Client: The target is a Surface-adhesin protein E-like domain-containing protein: MNKLITVILGLLLSSACYASGNWVKIMENEDAVLFLDKDSITQTQVEHVKRAELIFNNKKNAYSTVTVYEINCKSKQDHRVKISDYEKADAQGKLLGSQVINEPLEPADQRAVDLICH

The starting antibody Fv, numbered sequentially along each chain, is: VH: QVQLVQSGAEVKKPGSSVKVSCKASGGTFSKYAYSWVRQAPGQGLEWMGGIIPILGTANYAQKFQGRVTITADESTSTAYMELSSLRSEDTAVYYCARDLTKRGKYDPEPFIGLDIWGQGTTVTVSS VL: QSALTQPASVSASPGQSITISCTGTSSNIRLYGLVSWYQQHPGKAPKLLIFDVSKRPSGVSHRFSGSKSGNTASLTISGLQAEDEADYYCSSYAYLNRLVFGTGTKVTVL

Backbone model:
Amino acid sequence: MNKLITVILGLLLSSACYASGNWVKIMENEDAVLFLDKDSITQTQVEHVKRAELIFNNKKNAYSTVTVYEINCKSKQDHRVKISDYEKADAQGKLLGSQVINEPLEPADQRAVDLICH
Amino acid sequence: QVQLVQSGAEVKKPGSSVKVSCKASGGTFSKYAYSWVRQAPGQGLEWMGGIIPILGTANYAQKFQGRVTITADESTSTAYMELSSLRSEDTAVYYCARDLTKRGKYDPEPFIGLDIWGQGTTVTVSS
Amino acid sequence: QSALTQPASVSASPGQSITISCTGTSSNIRLYGLVSWYQQHPGKAPKLLIFDVSKRPSGVSHRFSGSKSGNTASLTISGLQAEDEADYYCSSYAYLNRLVFGTGTKVTVL
């Protein structure tokens, strides 16, 4: 399967601009492609809890959605913590809006555990 | 084929809450998005919010944020909508509906088109 | 959240064609293009006619077609029949995984 990986040569853009990163394609169909931004994976202040960003690119309309997940790598539970819509693919263009989400933890998909928790 | 069966009609007083159930039969429950849509007498359709059970999360129309809670129980294949602090203008038929698109937990776009609808639940709010 | 704007009513004789407009904003219909159309007969639940602007679910007559241009989506009913007398609603994806419905259009078959 063709995997699209973008490597950033040590340069990050400001918080208002989303930088292209070391992205792993998780899924693709005729309507959309989903990436995990590997450079977004961070350890939070809570033990065993990591944060990661997933990017949805719409193929038919050039907008994107960035979803921030927190995953507890010990309990293998995750939840969404933020959603942001962008005018263009790859989280580019104008930020159309964002919403902080306080969802209860639920069992994580094993693929997310494997990619984020190692 | 797939059917959505909702709980029966309810009469409520202002200030109370109502919880409407929507049981899905046939096929996979957790991999579809479910919406709640209401319709006041003589009025149009109004989206209240929705949930994708495999994600375990709900999304709400801004008008209902803080008053509505949408949940799902995978073991019974049932979605729920609870509306609190009821007012007379909440008198309506409440529909649950399923999006046509089968979803993985991390798949894109939850809502494209609502192809399976429940029969509706009439909620009357009167003093 | 603003509803999408539709004409309140449209009427035509059997066999004619009608078009129902649905006007949104650049941040929904034009940008996302996730427009659906529903038919509702009195006392019944809505039925999906069109999704993703122009796609028909299995079992929906080819007399129903959809399109969009700019901020406006359109539903066309060709060969109008008595059973097409109903209320019609558009719906559009809004940002942050939300939907919005149109104001609705009553179609009368003369």

Consultant: Every structure and binding outcome here is a prediction, with no measurement behind it.

Client: The first step combines heavy-chain (HC) N59G/Y106H with light-chain (LC) L96F. HC Asn59 grazes target Gln99. HC Tyr106 lies against target Leu54, Tyr69, Asp109 and Ala112 and hydrogen-bonds to Asp78, while LC Leu96 rests on target Ile83 and Gly97 to Gln99. How does binding shift, if at all?

Consultant: Sharply downward, by prediction. No reliable pose emerges, so the loss cannot be traced to one mutation.

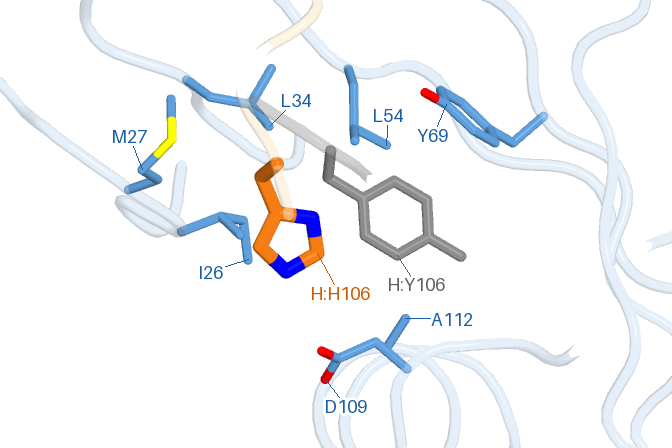
HC Y106H, old side chain gray and new orange, with target Leu54, Tyr69 and Asp109 in blue. Each close-up shows one of several predicted models, with close polar atoms joined by dashes; some don't hold up in repeat predictions, and the text doesn't count them.

Client: HC Arg103 has no lasting target contact. True or false: HC R103Y would favor binding.

Consultant: True, as modelled, and this becomes the parent. The tyrosine lies against target Arg80 and hydrogen-bonds to it, probably suiting that positive residue better than another arginine does. HC Lys31 also gains a salt bridge to target Glu106.

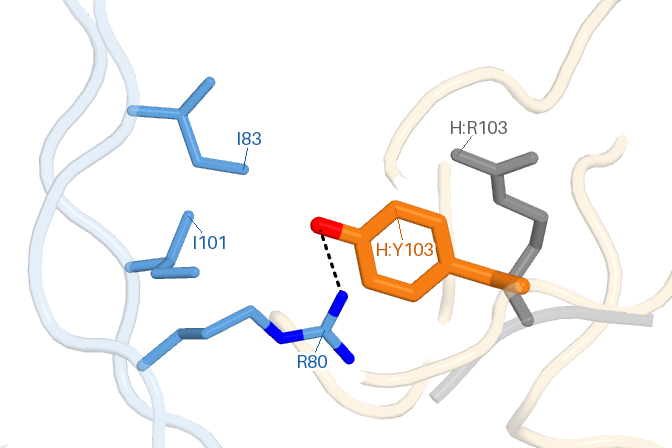
HC R103Y with target Arg80, Ile83 and Ile101.

Client: Is HC L55D/Y103R/Y106G an upgrade? HC Leu55 touches target Ile101 and Glu103, HC Tyr103 holds target Arg80, and HC Tyr106 meets target Met27, Leu34, Tyr69 and Asp109.

Consultant: No, a large predicted downgrade, without a dependable pose. Removing both rings and placing an acid near target Glu103 could each contribute.

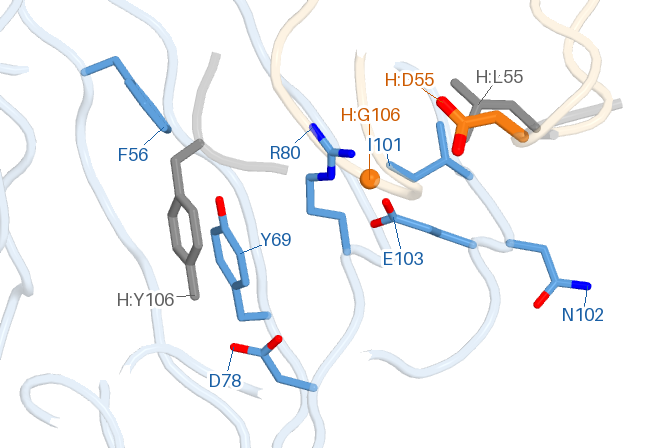
HC L55D/Y106G with target Tyr69, Ile101 and Glu103.

Client: Which way does HC Y103R/K105R with LC L96I move affinity? HC Tyr103 contacts target Arg80, HC Lys105 forms a salt bridge with target Asp78, and LC Leu96 touches target Asp85, Gly97 and Ser98.

Consultant: Downward; computed affinity drops steeply, and the pose is uncertain. Undoing the helpful tyrosine probably costs something, but the mutations' effects cannot be separated.

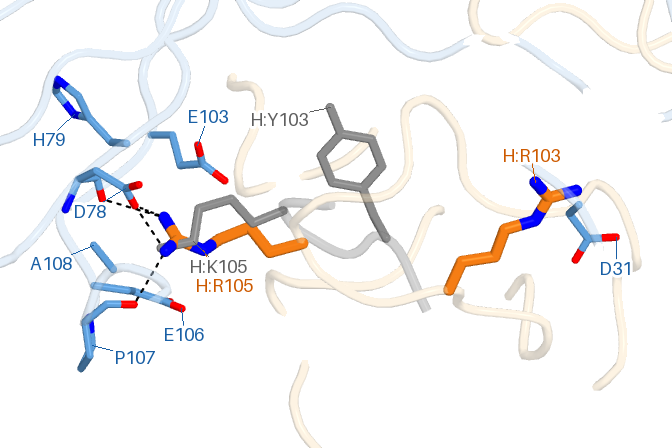
HC Y103R/K105R with target Asp78, Glu103 and Glu106.

Client: Does HC G104E/K105R/E109P leave binding better or worse? The HC Gly104 backbone hydrogen-bonds to target Arg80, HC Lys105 pairs with target Asp78, and HC Glu109 hydrogen-bonds to target Tyr63.

Consultant: Neither; predicted binding is about equal, and the parent stays. The backbone bond survives, and the arginine pairs with target Asp78 and Glu106. Proline loses the bond to target Tyr63, perhaps offset by new contacts such as a salt bridge between LC Arg30 and target Glu87.

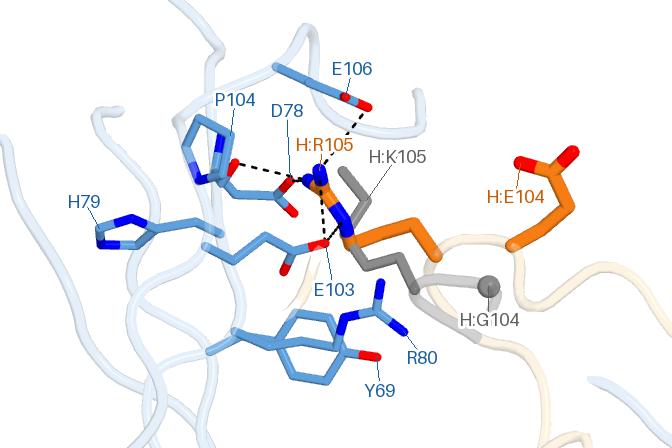
HC G104E/K105R with target Asp78, Arg80 and Glu106.

Client: HC Asp107 only brushes target Phe56. Does binding shift with HC D107N?

Consultant: It is predicted to shift downward. Asparagine brushes the same residue, so the contacts don't explain the loss.

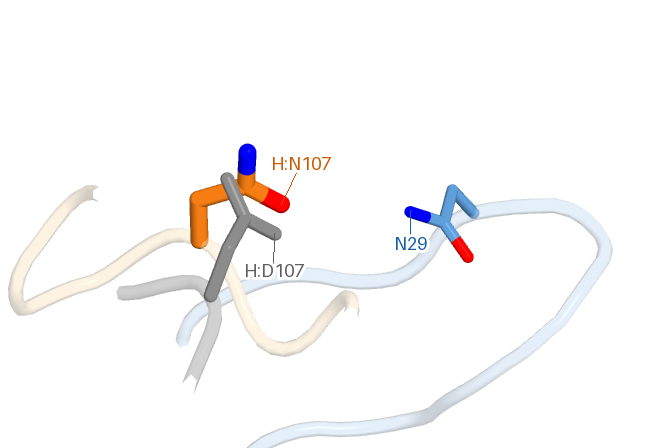
HC D107N with target Asn29.

Client: True or false: HC K31F/N59I/Y103K would favor binding. The old residues respectively pair with target Glu106, graze Gln99 and hold Arg80.

Consultant: False; it is expected to disfavor binding. None of the replacements keeps a stable contact, and the pose moves. Lysine, like arginine, is plausibly a poor neighbor for target Arg80, though the other mutations may matter too.

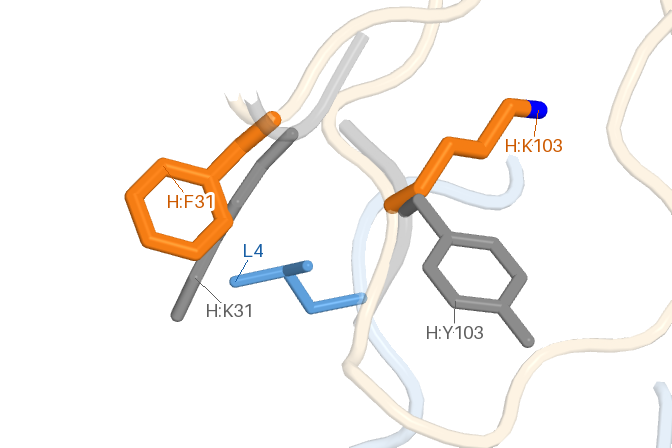
HC K31F/Y103K with target Leu4.

Client: HC Tyr106 sits among target Met27, Leu34, Tyr69 and Asp109. Is HC Y106K alone an upgrade?

Consultant: No, a severe computed downgrade, with no trustworthy pose. A flexible, charged side chain probably cannot replace a ring in this largely hydrophobic pocket, despite the acids nearby.

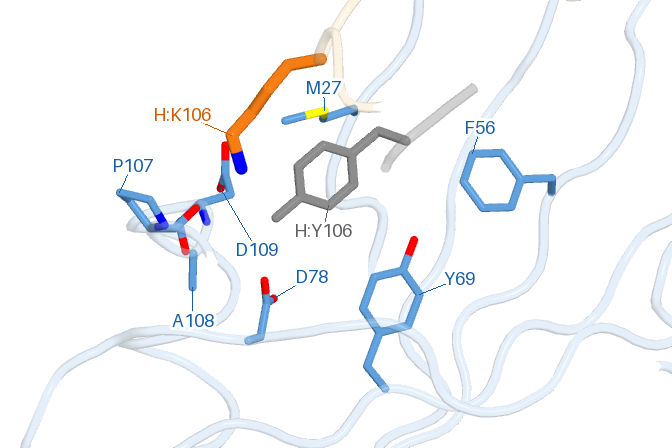
HC Y106K with target Met27, Tyr69, Asp78 and Asp109.

Client: Predict the direction for HC L55R/T101S with LC L34Y. HC Leu55 rests on target Ile101 and Glu103, HC Thr101 lacks a regular partner, and LC Leu34 skims target Tyr63.

Consultant: Upward; predicted affinity rises greatly, and all three mutations enter the parent. In a shifted pose, HC Arg55 forms a salt bridge with target Glu103, which may outweigh its closeness to positive target Arg80. LC Tyr34 hydrogen-bonds to target Tyr63, while HC Ser101 stays unengaged. HC Tyr103 now bonds to target Glu106, which HC Lys31 releases. No single mutation can take the credit.

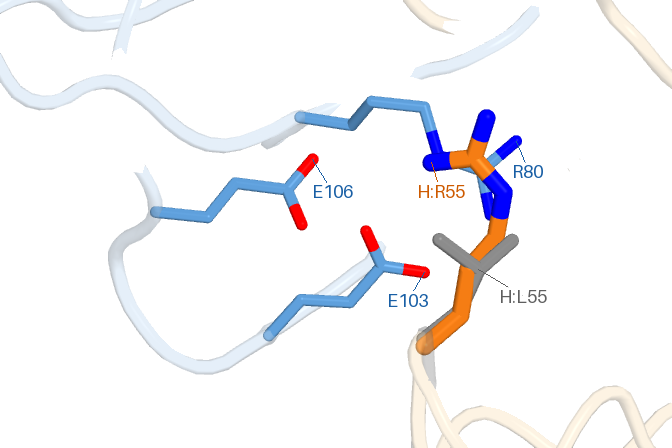
HC L55R with target Arg80, Glu103 and Glu106.

Client: Is binding better or worse with HC R55D/D107N and LC Y34L? HC Arg55 pairs with target Glu103, HC Asp107 now lies against target Phe56, and LC Tyr34 bonds to target Tyr63.

Consultant: Much worse, as modelled. All three contacts fade or vanish, and HC Thr57 loses target Glu103. Repulsion between that glutamate and HC Asp55 is a likely contributor, and HC D107N is already unfavorable alone in the earlier parent.

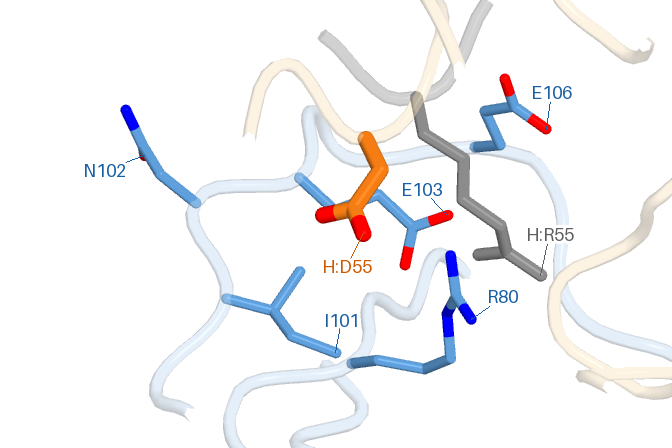
HC R55D with target Arg80, Ile101 and Glu103.

Client: LC Leu96 nestles against target Ile83, Asp85 and Gly97 to Gln99, with a backbone hydrogen bond to Asp85. How does LC L96K shift binding?

Consultant: Far downward, by prediction. Lysine makes only glancing contacts, loses the backbone bond and forms no salt bridge with target Asp85. Close hydrophobic packing on these strands seems to matter more than opposite charge.

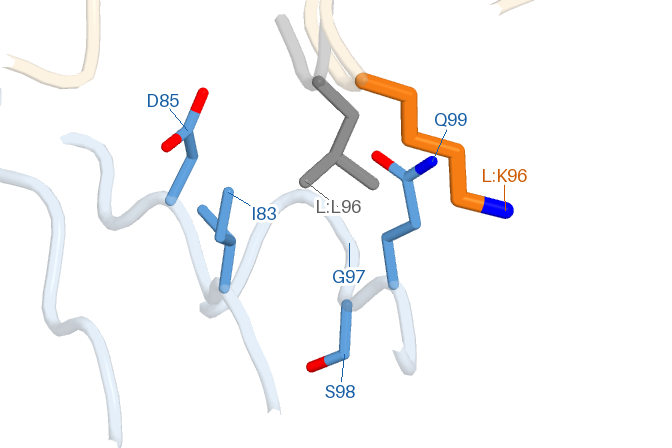
LC L96K with target Ile83, Asp85 and Ser98.

Client: True or false: HC Y106N would favor binding. In this parent the tyrosine fills its pocket and hydrogen-bonds to target Asp78 and the Asp109 backbone.

Consultant: False; computed binding is far weaker. Asparagine makes just a hydrogen bond to target Tyr69, and is presumably too small and polar to replace the packing against target Met27, Leu34 and Leu54.

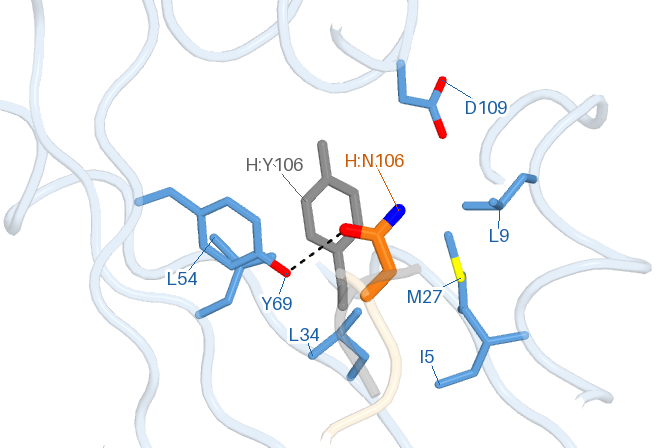
HC Y106N with target Met27, Leu34, Leu54 and Tyr69.

Client: LC Tyr34 leans on target Tyr63 and hydrogen-bonds to it. Is LC Y34F an upgrade?

Consultant: No, more of a predicted sidegrade, so the parent stays. Phenylalanine loses the bond and most of the contact, which suggests that neither contributes much.

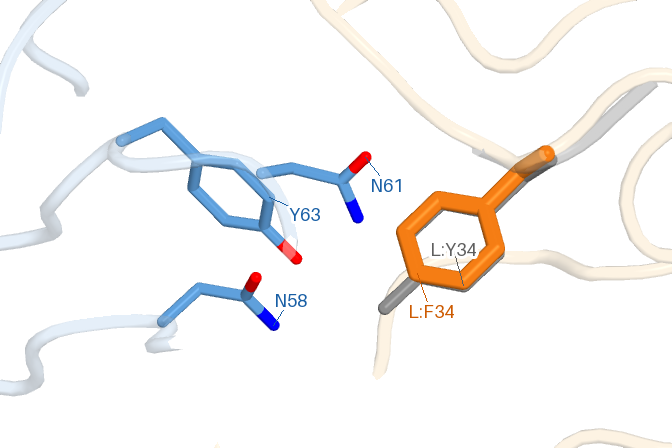
LC Y34F with target Asn58, Asn61 and Tyr63.

Client: HC Thr57 touches target Ile101 and hydrogen-bonds to Glu103. Which way does HC T57S move affinity?

Consultant: Neither way; modelled affinity is about unchanged, and this step is not carried forward. Serine keeps the bond but not the target Ile101 contact, so threonine's methyl group appears dispensable.

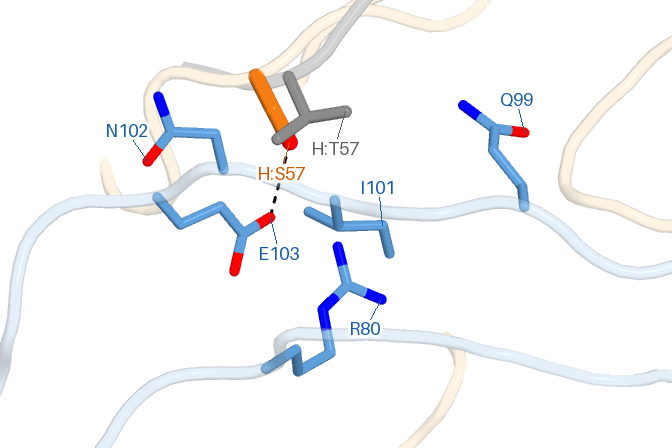
HC T57S with target Ile101 and Glu103.

Client: Which design comes out best overall?

Consultant: The one carrying HC L55R/T101S/R103Y and LC L34Y, with a confidently modelled interface and far better predicted binding than the start: VH: QVQLVQSGAEVKKPGSSVKVSCKASGGTFSKYAYSWVRQAPGQGLEWMGGIIPIRGTANYAQKFQGRVTITADESTSTAYMELSSLRSEDTAVYYCARDLSKYGKYDPEPFIGLDIWGQGTTVTVSS VL: QSALTQPASVSASPGQSITISCTGTSSNIRLYGYVSWYQQHPGKAPKLLIFDVSKRPSGVSHRFSGSKSGNTASLTISGLQAEDEADYYCSSYAYLNRLVFGTGTKVTVL

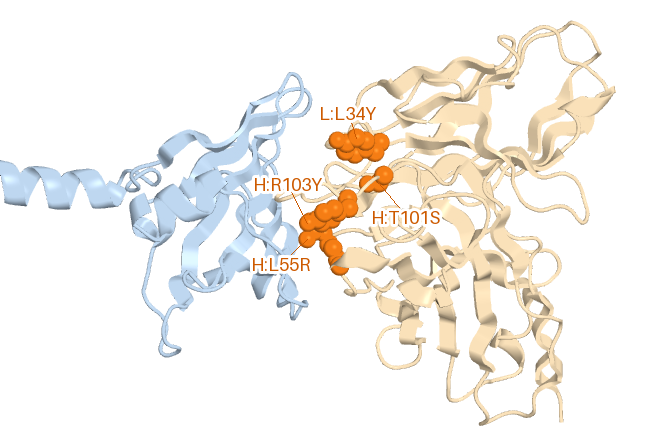
The final complex, target pale blue and binder pale orange, with the mutated side chains as orange spheres.

Client: What does this target want from a binder?

Consultant: The predictions favor two packed anchors: tyrosine at HC 106, in the pocket around target Met27, Leu34, Leu54 and Tyr69, and leucine at LC 96, against the target strands bearing Ile83 and Ser98. They also favor tyrosine over arginine at HC 103, near target Arg80 and Glu106, and aspartate over asparagine at HC 107, for unclear reasons.

Positive side chains at HC 55 and HC 105 appear to suit target Glu103 and Asp78 respectively, though neither position is changed alone. HC 57 accepts either small hydroxyl-bearing residue, and LC 34 either tyrosine or phenylalanine.

The predictions disfavor lysine at either anchor, even with target acids close by, a small polar residue in place of the HC Tyr106 ring, and probably an acid at HC 55.